Designing a minibinder against a bacterial HTH cro/C1-type domain-containing protein

The starting design is a helical minibinder of 85 residues: MSIEEFLASENSIQYLKYLYAILQNGGSPGEIEAAIKLAIAVLRYLKDNADTERLQEALRISRAFLREARRSPELPELVIRIYRQ

Its target is a bacterial HTH cro/C1-type domain-containing protein, or possibly one domain of it: MNVKLIKTEEDYQVALQRLEEIFSAEPDAPEGDELEVLSFLIDSYEKEHFPIEVPDPIEAVKFRMEQLGIKQKDLAEVLGFKSRVSEVLNRKRKLTLEMIRNLHKRLNIPTNVLIQEY

The predicted pose of the binder on its target:
């Protein structure tokens, strides 16, 4: 198996084309090891050149609510008795540390998303 | 909001980024399956509408999903099955 680092955009495009050709390979096929190595090399290039930005905190809360099928009144219980859910969701009230802890604990939203400035 | 309106909007890319953040923190098999199904829907929409820039971004996020999914032995088979549909 030949291993080549991806150093240029041309290398990257060639790697992407090869990935598409072998993407469906079975794990124990000859292409299975190539798929794993190629995926690792592409990942290294993409992390350096195209980092995935952490999503906006309020949009993340809204996405999680939709994913779980919960409504604003249900979110009020998560945020605490005196929270104003509508104001939080409309960005009129910032998330407090207590709210962040509850969102992380109860809804499994990553804290690195919730602590971002906005 | 309809599914078509969602897929056309920038919110679909933001949702993919959110799902990636969830998976980095140990997503369940069901969450991974949902993330991959959404990624496929976004990719098909962007390809059909010739939105090349968002298509490339969605493809990069989707590859990151698959790399996170490979940390679980049963997830590569699940991913392949969903992708082939």
């Amino acid at each position: 198996m030949n291993v080549k680092l991806i150093k240029t955009e041309e290398d990257y495009q060639v790697a992407l084309q090869r990935l598409e050709e072998i993407f469906s390979a079975e794990p124990d096929a000859p292409e299975g090891d190539e798929l794993e190595v190629l995926s690792f090399l592409i990942d290294s290039y993409e992390k350096e050149h195209f980092p995935i930005e952490v999503p906006d905190p309020i949009e993340a809360v809204k996405f999680r609510m939709e994913q779980l099928g919960i409504k604003q009144k249900d979110l009020a219980e998560v945020l605490g008795f005196k929270s104003r859910v509508s104001e939080v969701l409309n960005r009129k009230r910032k998330l407090t540390l207590e709210m962040i802890r509850n969102l992380h604990k109860r809804l499994n939203i990553p804290t690195n998303v919730l602590i971002q400035e906005y | 909001m309809s599914i078509e309106e969602f897929l056309a909007s920038e919110n679909s890319i933001q949702y993919l980024k959110y799902l990636y953040a969830i998976l980095q923190n140990g997503g369940s098999p069901g969450e991974i399956e949902a993330a991959i199904k959404l990624a496929i829907a976004v990719l098909r929409y962007l390809k059909d509408n010739a939105d090349t820039e968002r298509l490339q971004e969605a493809l990069r996020i989707s590859r990151a999903f698959l790399r996170e999914a490979r940390r679980s032995p049963e997830l590569p088979e699940l991913v392949i099955r969903i992708y082939r549909q």

The binder sits mainly on two of its helices. Helix 2 covers a largely hydrophobic patch formed by the target's Ile52, Pro55, Ala60, Phe63 and Pro110, while helix 4 offers arginines to the target's acidic Asp43 and Glu46. In addition, binder Glu31 pairs with target Arg64, and binder Leu66 and Tyr83 rest against target Phe23. All structures and outcomes here are computed rather than measured, and reflect how a predictive model judges each variant's interface.

1. What does Y83F do in helix 5? It is predicted to be tolerated, ranking level with the starting design, which remains the running best. Phenylalanine lies against target Phe23 as tyrosine does, so the hydroxyl appears dispensable. Elsewhere, binder Tyr18 gains a hydrogen bond to target Gln67.

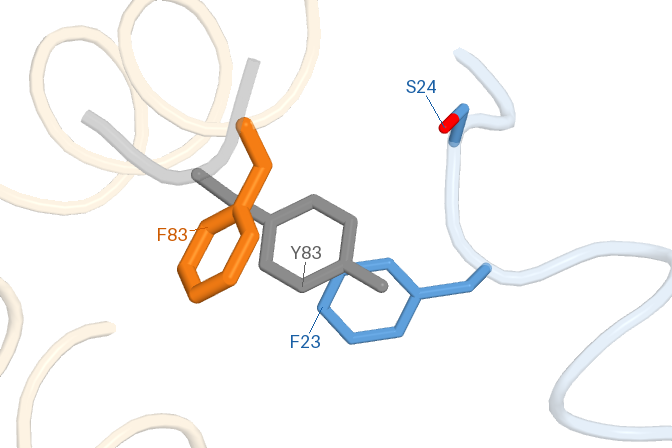
Y83F beside target Phe23 and Ser24, with the old side chain in gray, the new one in orange and target residues in blue. These views use one predicted model apiece and draw its polar contacts as dashes; only those that persist from model to model count as bonds in the text.

2. How does K17R fare in helix 2? The ranking hardly moves, and the change is not kept. Lysine lies along target Ile52 and Pro55, whereas arginine keeps Ile52, leaves Pro55 and forms a salt bridge with target Glu53. The added charge pair brings no net predicted benefit.

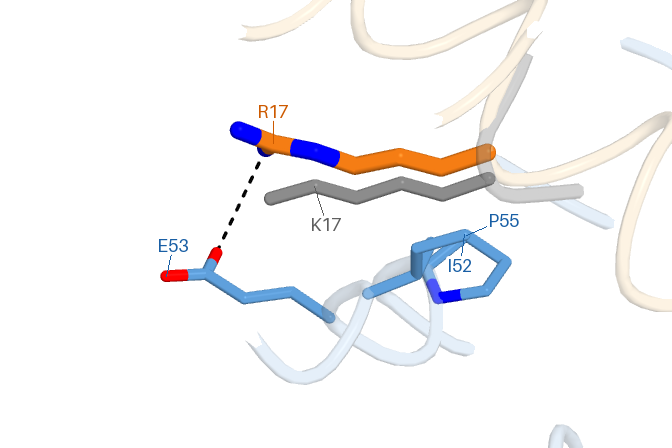
K17R with target Ile52, Glu53 and Pro55.

3. What about K17W at the same position? This variant ranks far worse and is dropped. With lysine the binder rests on target Ile52 and Pro55, but with tryptophan it cannot be placed reliably. The rigid double ring may be too bulky here, though there are no dependable contacts to confirm that.

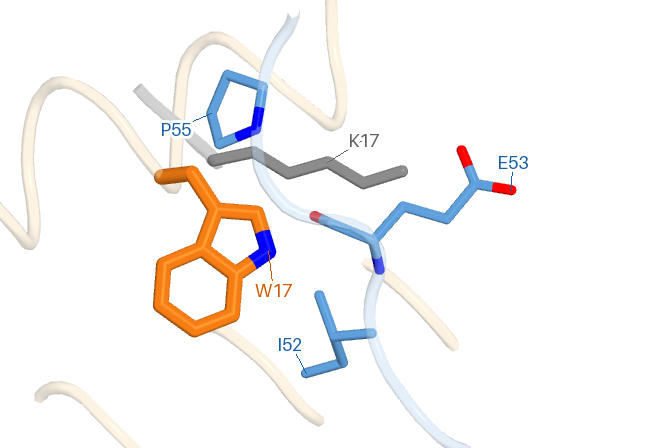
K17W with target Ile52, Glu53 and Pro55.

4. What comes of E77D+Y83W, both in helix 5? The pair ties with the running best and is set aside. Neither acid at binder position 77 holds a lasting contact, and tryptophan takes over tyrosine's place against target Phe23, which seems to accept aromatic rings of different sizes. Binder Ala21 also comes to touch target Pro55.

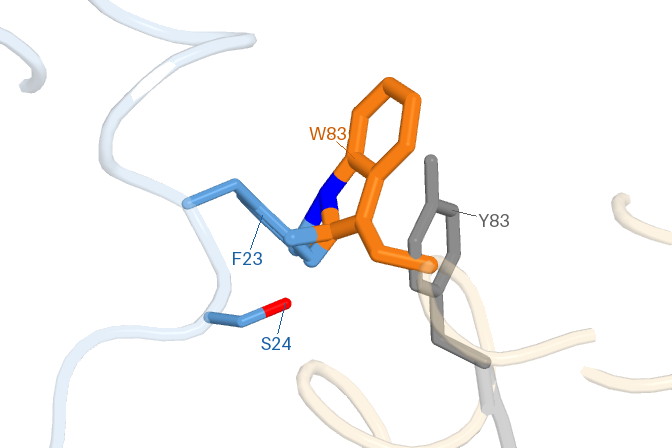
Y83W next to target Phe23 and Ser24.

5. How does the design respond to R67S in helix 4? It performs about the same in silico, so arginine stays. Salt bridges to target Asp43 and Glu46 give way to hydrogen bonds from serine to target Asp43 and Lys47. These polar contacts may make up for the lost charge pairs.

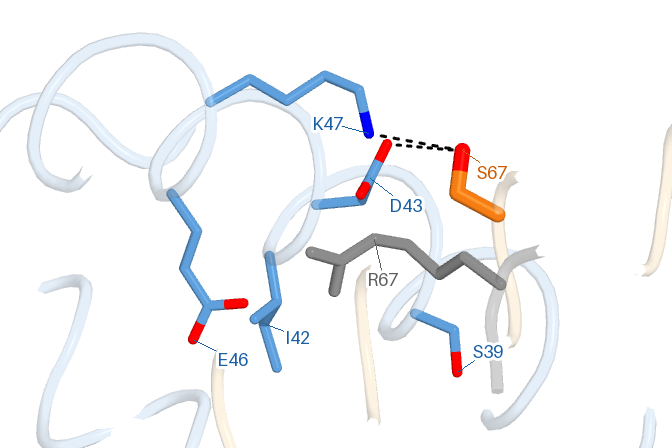
R67S among target Ser39, Ile42, Asp43, Glu46 and Lys47.

6. What is the effect of K17Q in helix 2? It is predicted to be advantageous, and the variant becomes the running best. Glutamine keeps lysine's contact with target Ile52 but gives up Pro55. Binder Ala21 now meets target Val54 and Pro55, and binder Leu19 reaches target Phe63, while binder Gln14, Tyr18 and Ile22 let go of target Phe63, Ala60 and Pro110, respectively. Taken with arginine and tryptophan, this suggests that the site suits a slim polar side chain and needs no positive charge.

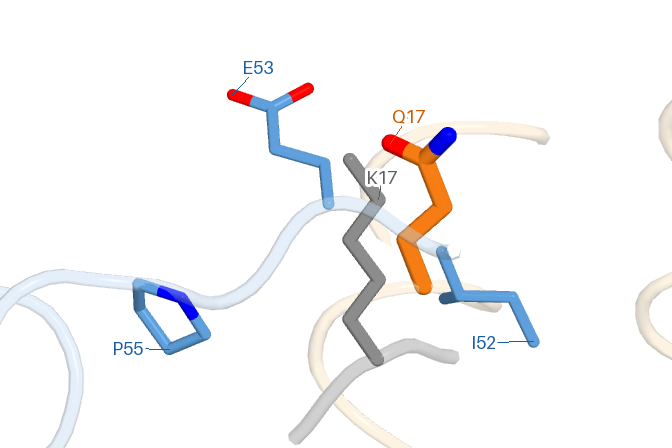
K17Q with target Ile52, Glu53 and Pro55.

7. Where does I61M+I80T, in helices 4 and 5, leave the design? It underperforms badly in silico and is discarded. Methionine still meets target Ile52, but threonine only grazes target Phe23, which binder Ile80 lay against. Helix 2 contacts also rearrange. Losing hydrophobic cover at Phe23 is a plausible cost, although the two changes cannot be separated.

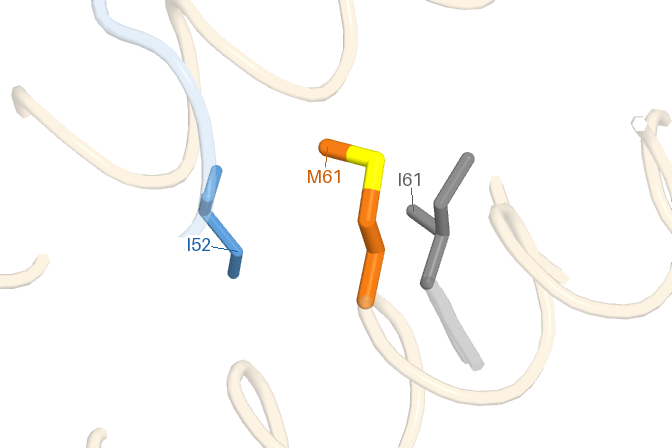
I61M beside target Ile52.

8. What happens with L19N+G26Q, in helix 2 and the loop after it? The variant ranks worse, and neither change is kept. Binder position 19 trades hydrophobic contact with target Phe63 for a hydrogen bond to target Gln67. The backbone hydrogen bond from binder Gly26 to target Asn108 fades to a marginal contact, and the binder moves on the target. Either the lost leucine or the loss of glycine's backbone freedom could be responsible.

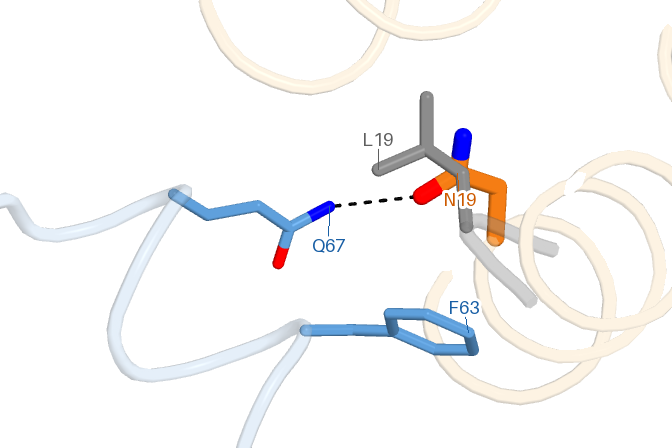
L19N with target Phe63 and Gln67.

9. How does E31R+E77I, in helices 3 and 5, compare? It is predicted to be severely damaging and goes no further. The binder adopts a different orientation, with Arg31 against target Phe23 and the previously unengaged position 77 against target Pro110. Binder Glu31 had a salt bridge with target Arg64, so reversing its charge may disfavor the old arrangement, though the new isoleucine could also contribute.

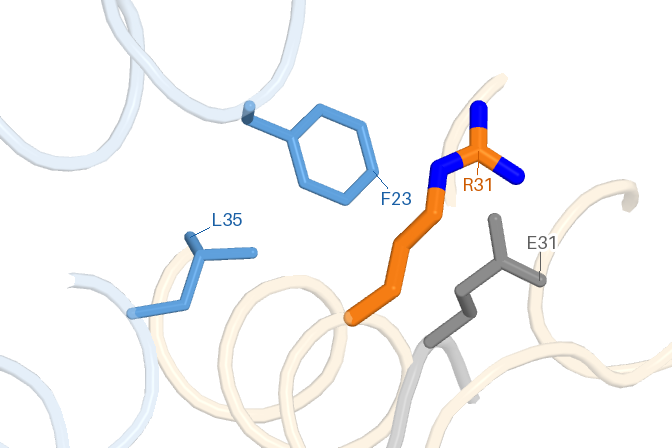
E31R near target Phe23 and Leu35, with the old binder laid onto the new pose.

10. What does I22Y+Y83I do in helices 2 and 5? It ranks far below the running best, which stands. Binder Ile22 touches target Ala60, Phe63 and Arg64, but tyrosine retains only Arg64. At binder position 83, isoleucine keeps target Phe23 and loses target Leu19. Hydrophobic contact thins at both sites, and either could account for the drop.

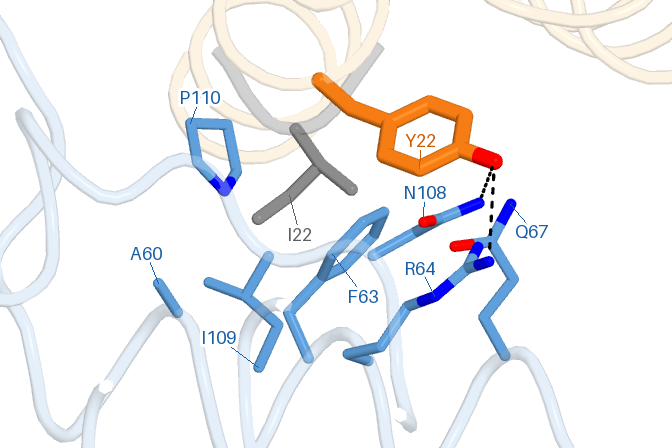
I22Y amid target residues including Ala60, Phe63, Arg64 and Pro110.

11. What follows from the loop change N11D? The variant underperforms in silico and is left behind. Neither asparagine nor aspartate engages the target consistently, so direct contacts do not explain the result. Nearby, binder Leu19 and Ile22 lose target Phe63 while binder Gln14 gains it, hinting at an indirect effect on helix 2.

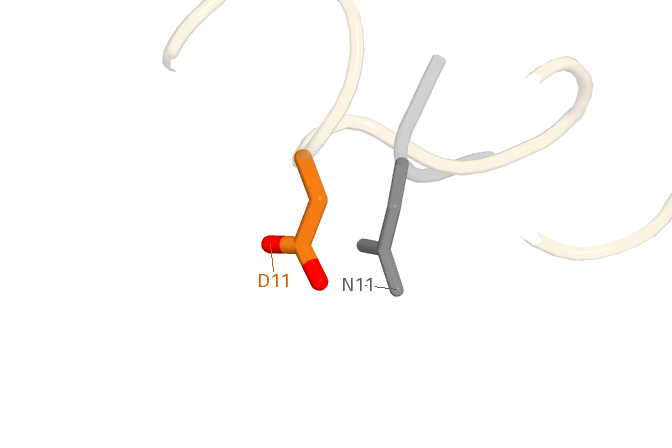
N11D, with no target residue close enough to be drawn.

12. How does L19F+E77V fare in helices 2 and 5? The pair is predicted to be damaging and is not adopted. Phenylalanine lies against target Gln67 instead of leucine's partner Phe63, and valine gives binder position 77 a contact with target Phe23. Binder Ala21 also loses target Val54 and Pro55. The larger ring may unsettle helix 2 in this pose, but its effect is not isolated.

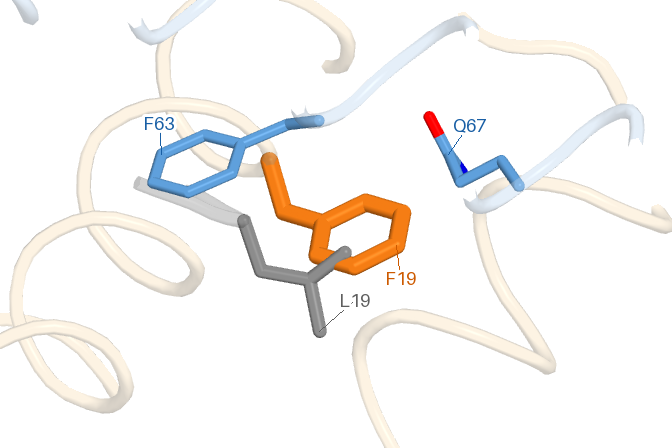
L19F with target Phe63 and Gln67.

13. What is the effect of S28P, in the loop before helix 3? It ranks far better and joins K17Q in the running best. Serine has no lasting partner, whereas proline nestles against target Arg64 and Asn108. The binder resettles, with Asn11 reaching target Phe63 and Gln14 touching target Glu59 and hydrogen bonding to the backbone of target Asp56. Some contacts go, including that of binder Leu19 with target Phe63. Proline probably helps both by adding contact surface and by stiffening the loop.

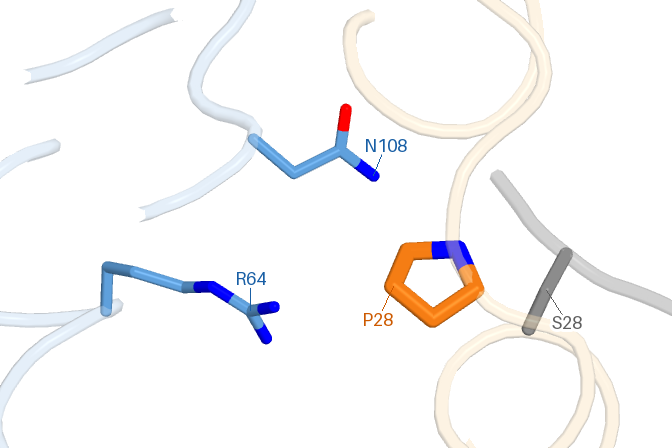
S28P beside target Arg64 and Asn108.

14. What comes of Q14Y+Y18L in helix 2? The combination is predicted to be tolerated, without displacing the running best. Binder Tyr14 keeps target Phe63 but loses glutamine's contacts with Asp56 and Glu59. Binder Leu18 holds target Pro55 and Ala60 and adds Arg64, giving up Phe63 and Gln67. The hydrogen bonds of both old residues seem replaceable while the hydrophobic patch stays covered.

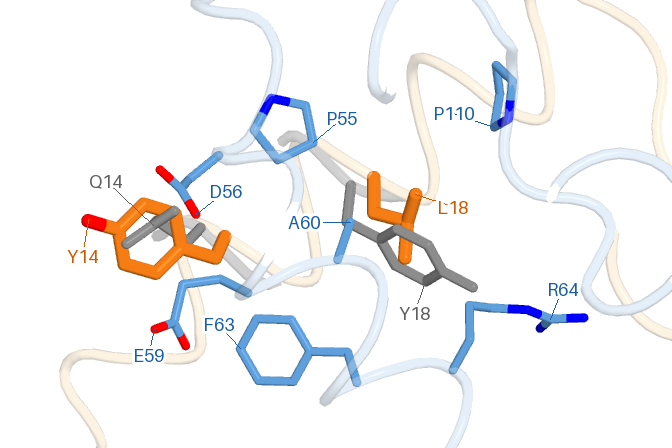
Q14Y+Y18L with target residues including Pro55, Asp56, Glu59, Ala60, Phe63 and Arg64.

15. How does the design respond to A35G+I82L, in helices 3 and 5? It outperforms the running best in silico, and both changes are carried forward. Neither position touches the target consistently, before or after. Elsewhere, binder Tyr18 gains target Arg64 and binder Glu31 hydrogen bonds to target Gln67, while binder Lys47 loses a salt bridge with target Glu20. An adjustment between the binder's helices is possible, but neither change can be credited alone.

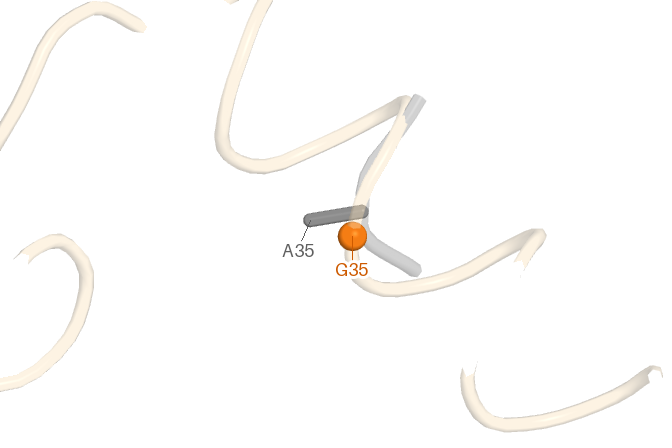
A35G, with no target residue near enough to appear.

16. What does L19Y do in helix 2? It leaves the ranking essentially unchanged, so leucine stays. In the current pose leucine only brushes target Gln67, and tyrosine forms a hydrogen bond to it. However, binder Tyr18 loses its own bond to Gln67 and its contact with target Arg64, so gain and loss may cancel.

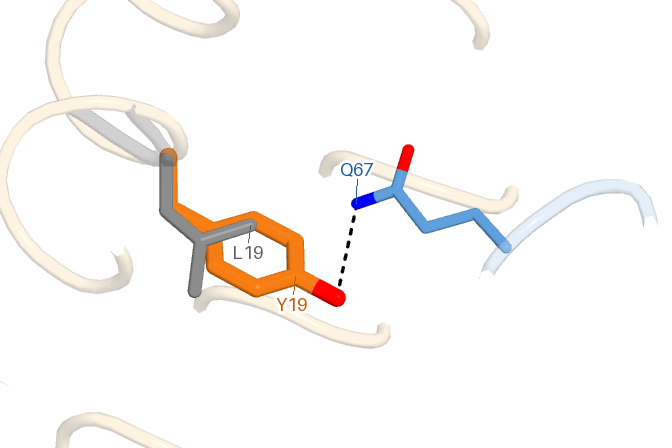
L19Y next to target Gln67.

17. What happens with Y83W alone, in helix 5 of the current design? It is predicted to be neutral and is not retained. Tryptophan keeps target Phe23 and exchanges Ser24 for Glu20, while binder Tyr15 gains a hydrogen bond to target Gln67. As before, the larger ring appears to fit without adding an advantage.

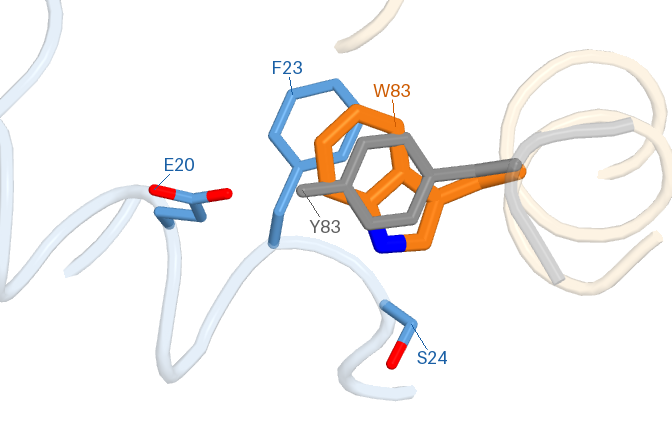
Y83W with target Glu20, Phe23 and Ser24.

18. How does Y20L fare in helix 2? It ranks alongside the running best, which keeps its tyrosine. Both side chains lean on target Ile52, suggesting that nonpolar surface is enough for this contact, with or without a ring.

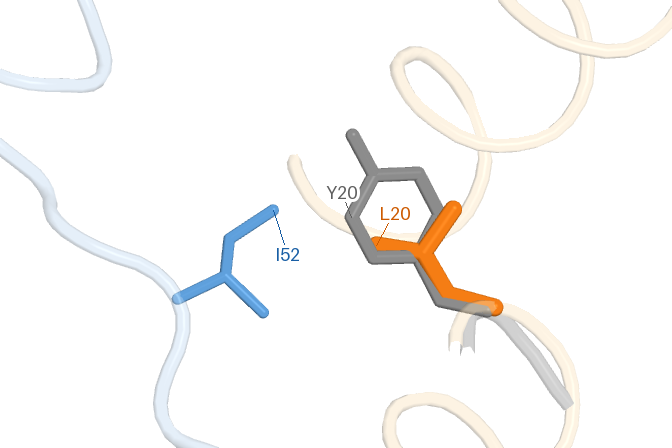
Y20L beside target Ile52.

The best design overall carries K17Q+S28P+A35G+I82L and ranks far better than the start, with a confidently predicted interface. Its sequence is: MSIEEFLASENSIQYLQYLYAILQNGGPPGEIEAGIKLAIAVLRYLKDNADTERLQEALRISRAFLREARRSPELPELVIRLYRQ

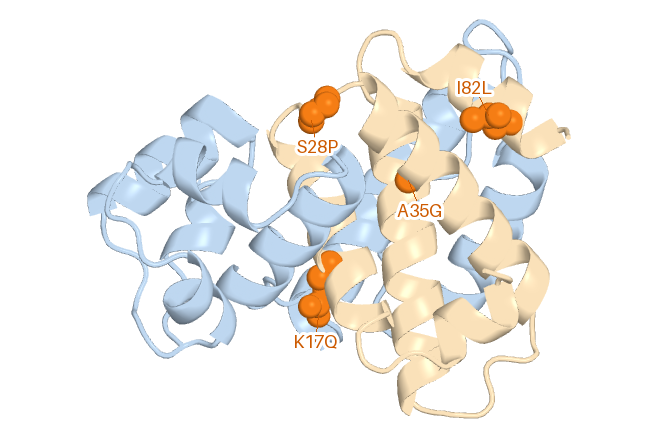
The whole final complex, with the target in pale blue, the binder in pale orange and the side chains that differ from the start as orange spheres.

What, then, does this target want from a binder? The predictions favor a helix 2 that covers the target's Ile52, Pro55, Ala60, Phe63 and Pro110 with aromatic or aliphatic side chains at binder positions 15, 18, 20 and 22. Neutral glutamine is the best of the residues tried at binder position 17. Proline at 28, beside target Asn108, gives the largest predicted gain, and binder Glu31 complements target Arg64 and Gln67. Binder Gly35 and Leu82 are favored as a pair, apparently indirectly.

A second hydrophobic site centers on target Phe23, which is met by binder Leu66, Val79 and position 83, where tyrosine, phenylalanine and tryptophan rank alike. Binder Ile80 lies on the adjoining target loop. Binder Arg67, Arg71 and Arg84 match the acidic surface of target Asp43, Glu46 and Glu26, although a hydrogen-bonding serine also serves at 67.

The predictions disfavor tryptophan at binder position 17 and aspartate at 11. With less certainty about the cause, since these changes come in pairs, they also argue against reversing the charge at 31, enlarging Ile22, making position 80 polar, or replacing Gly26 or a Leu19 that touches target Phe63. An extra salt bridge or hydrogen bond does not by itself ensure better predicted binding.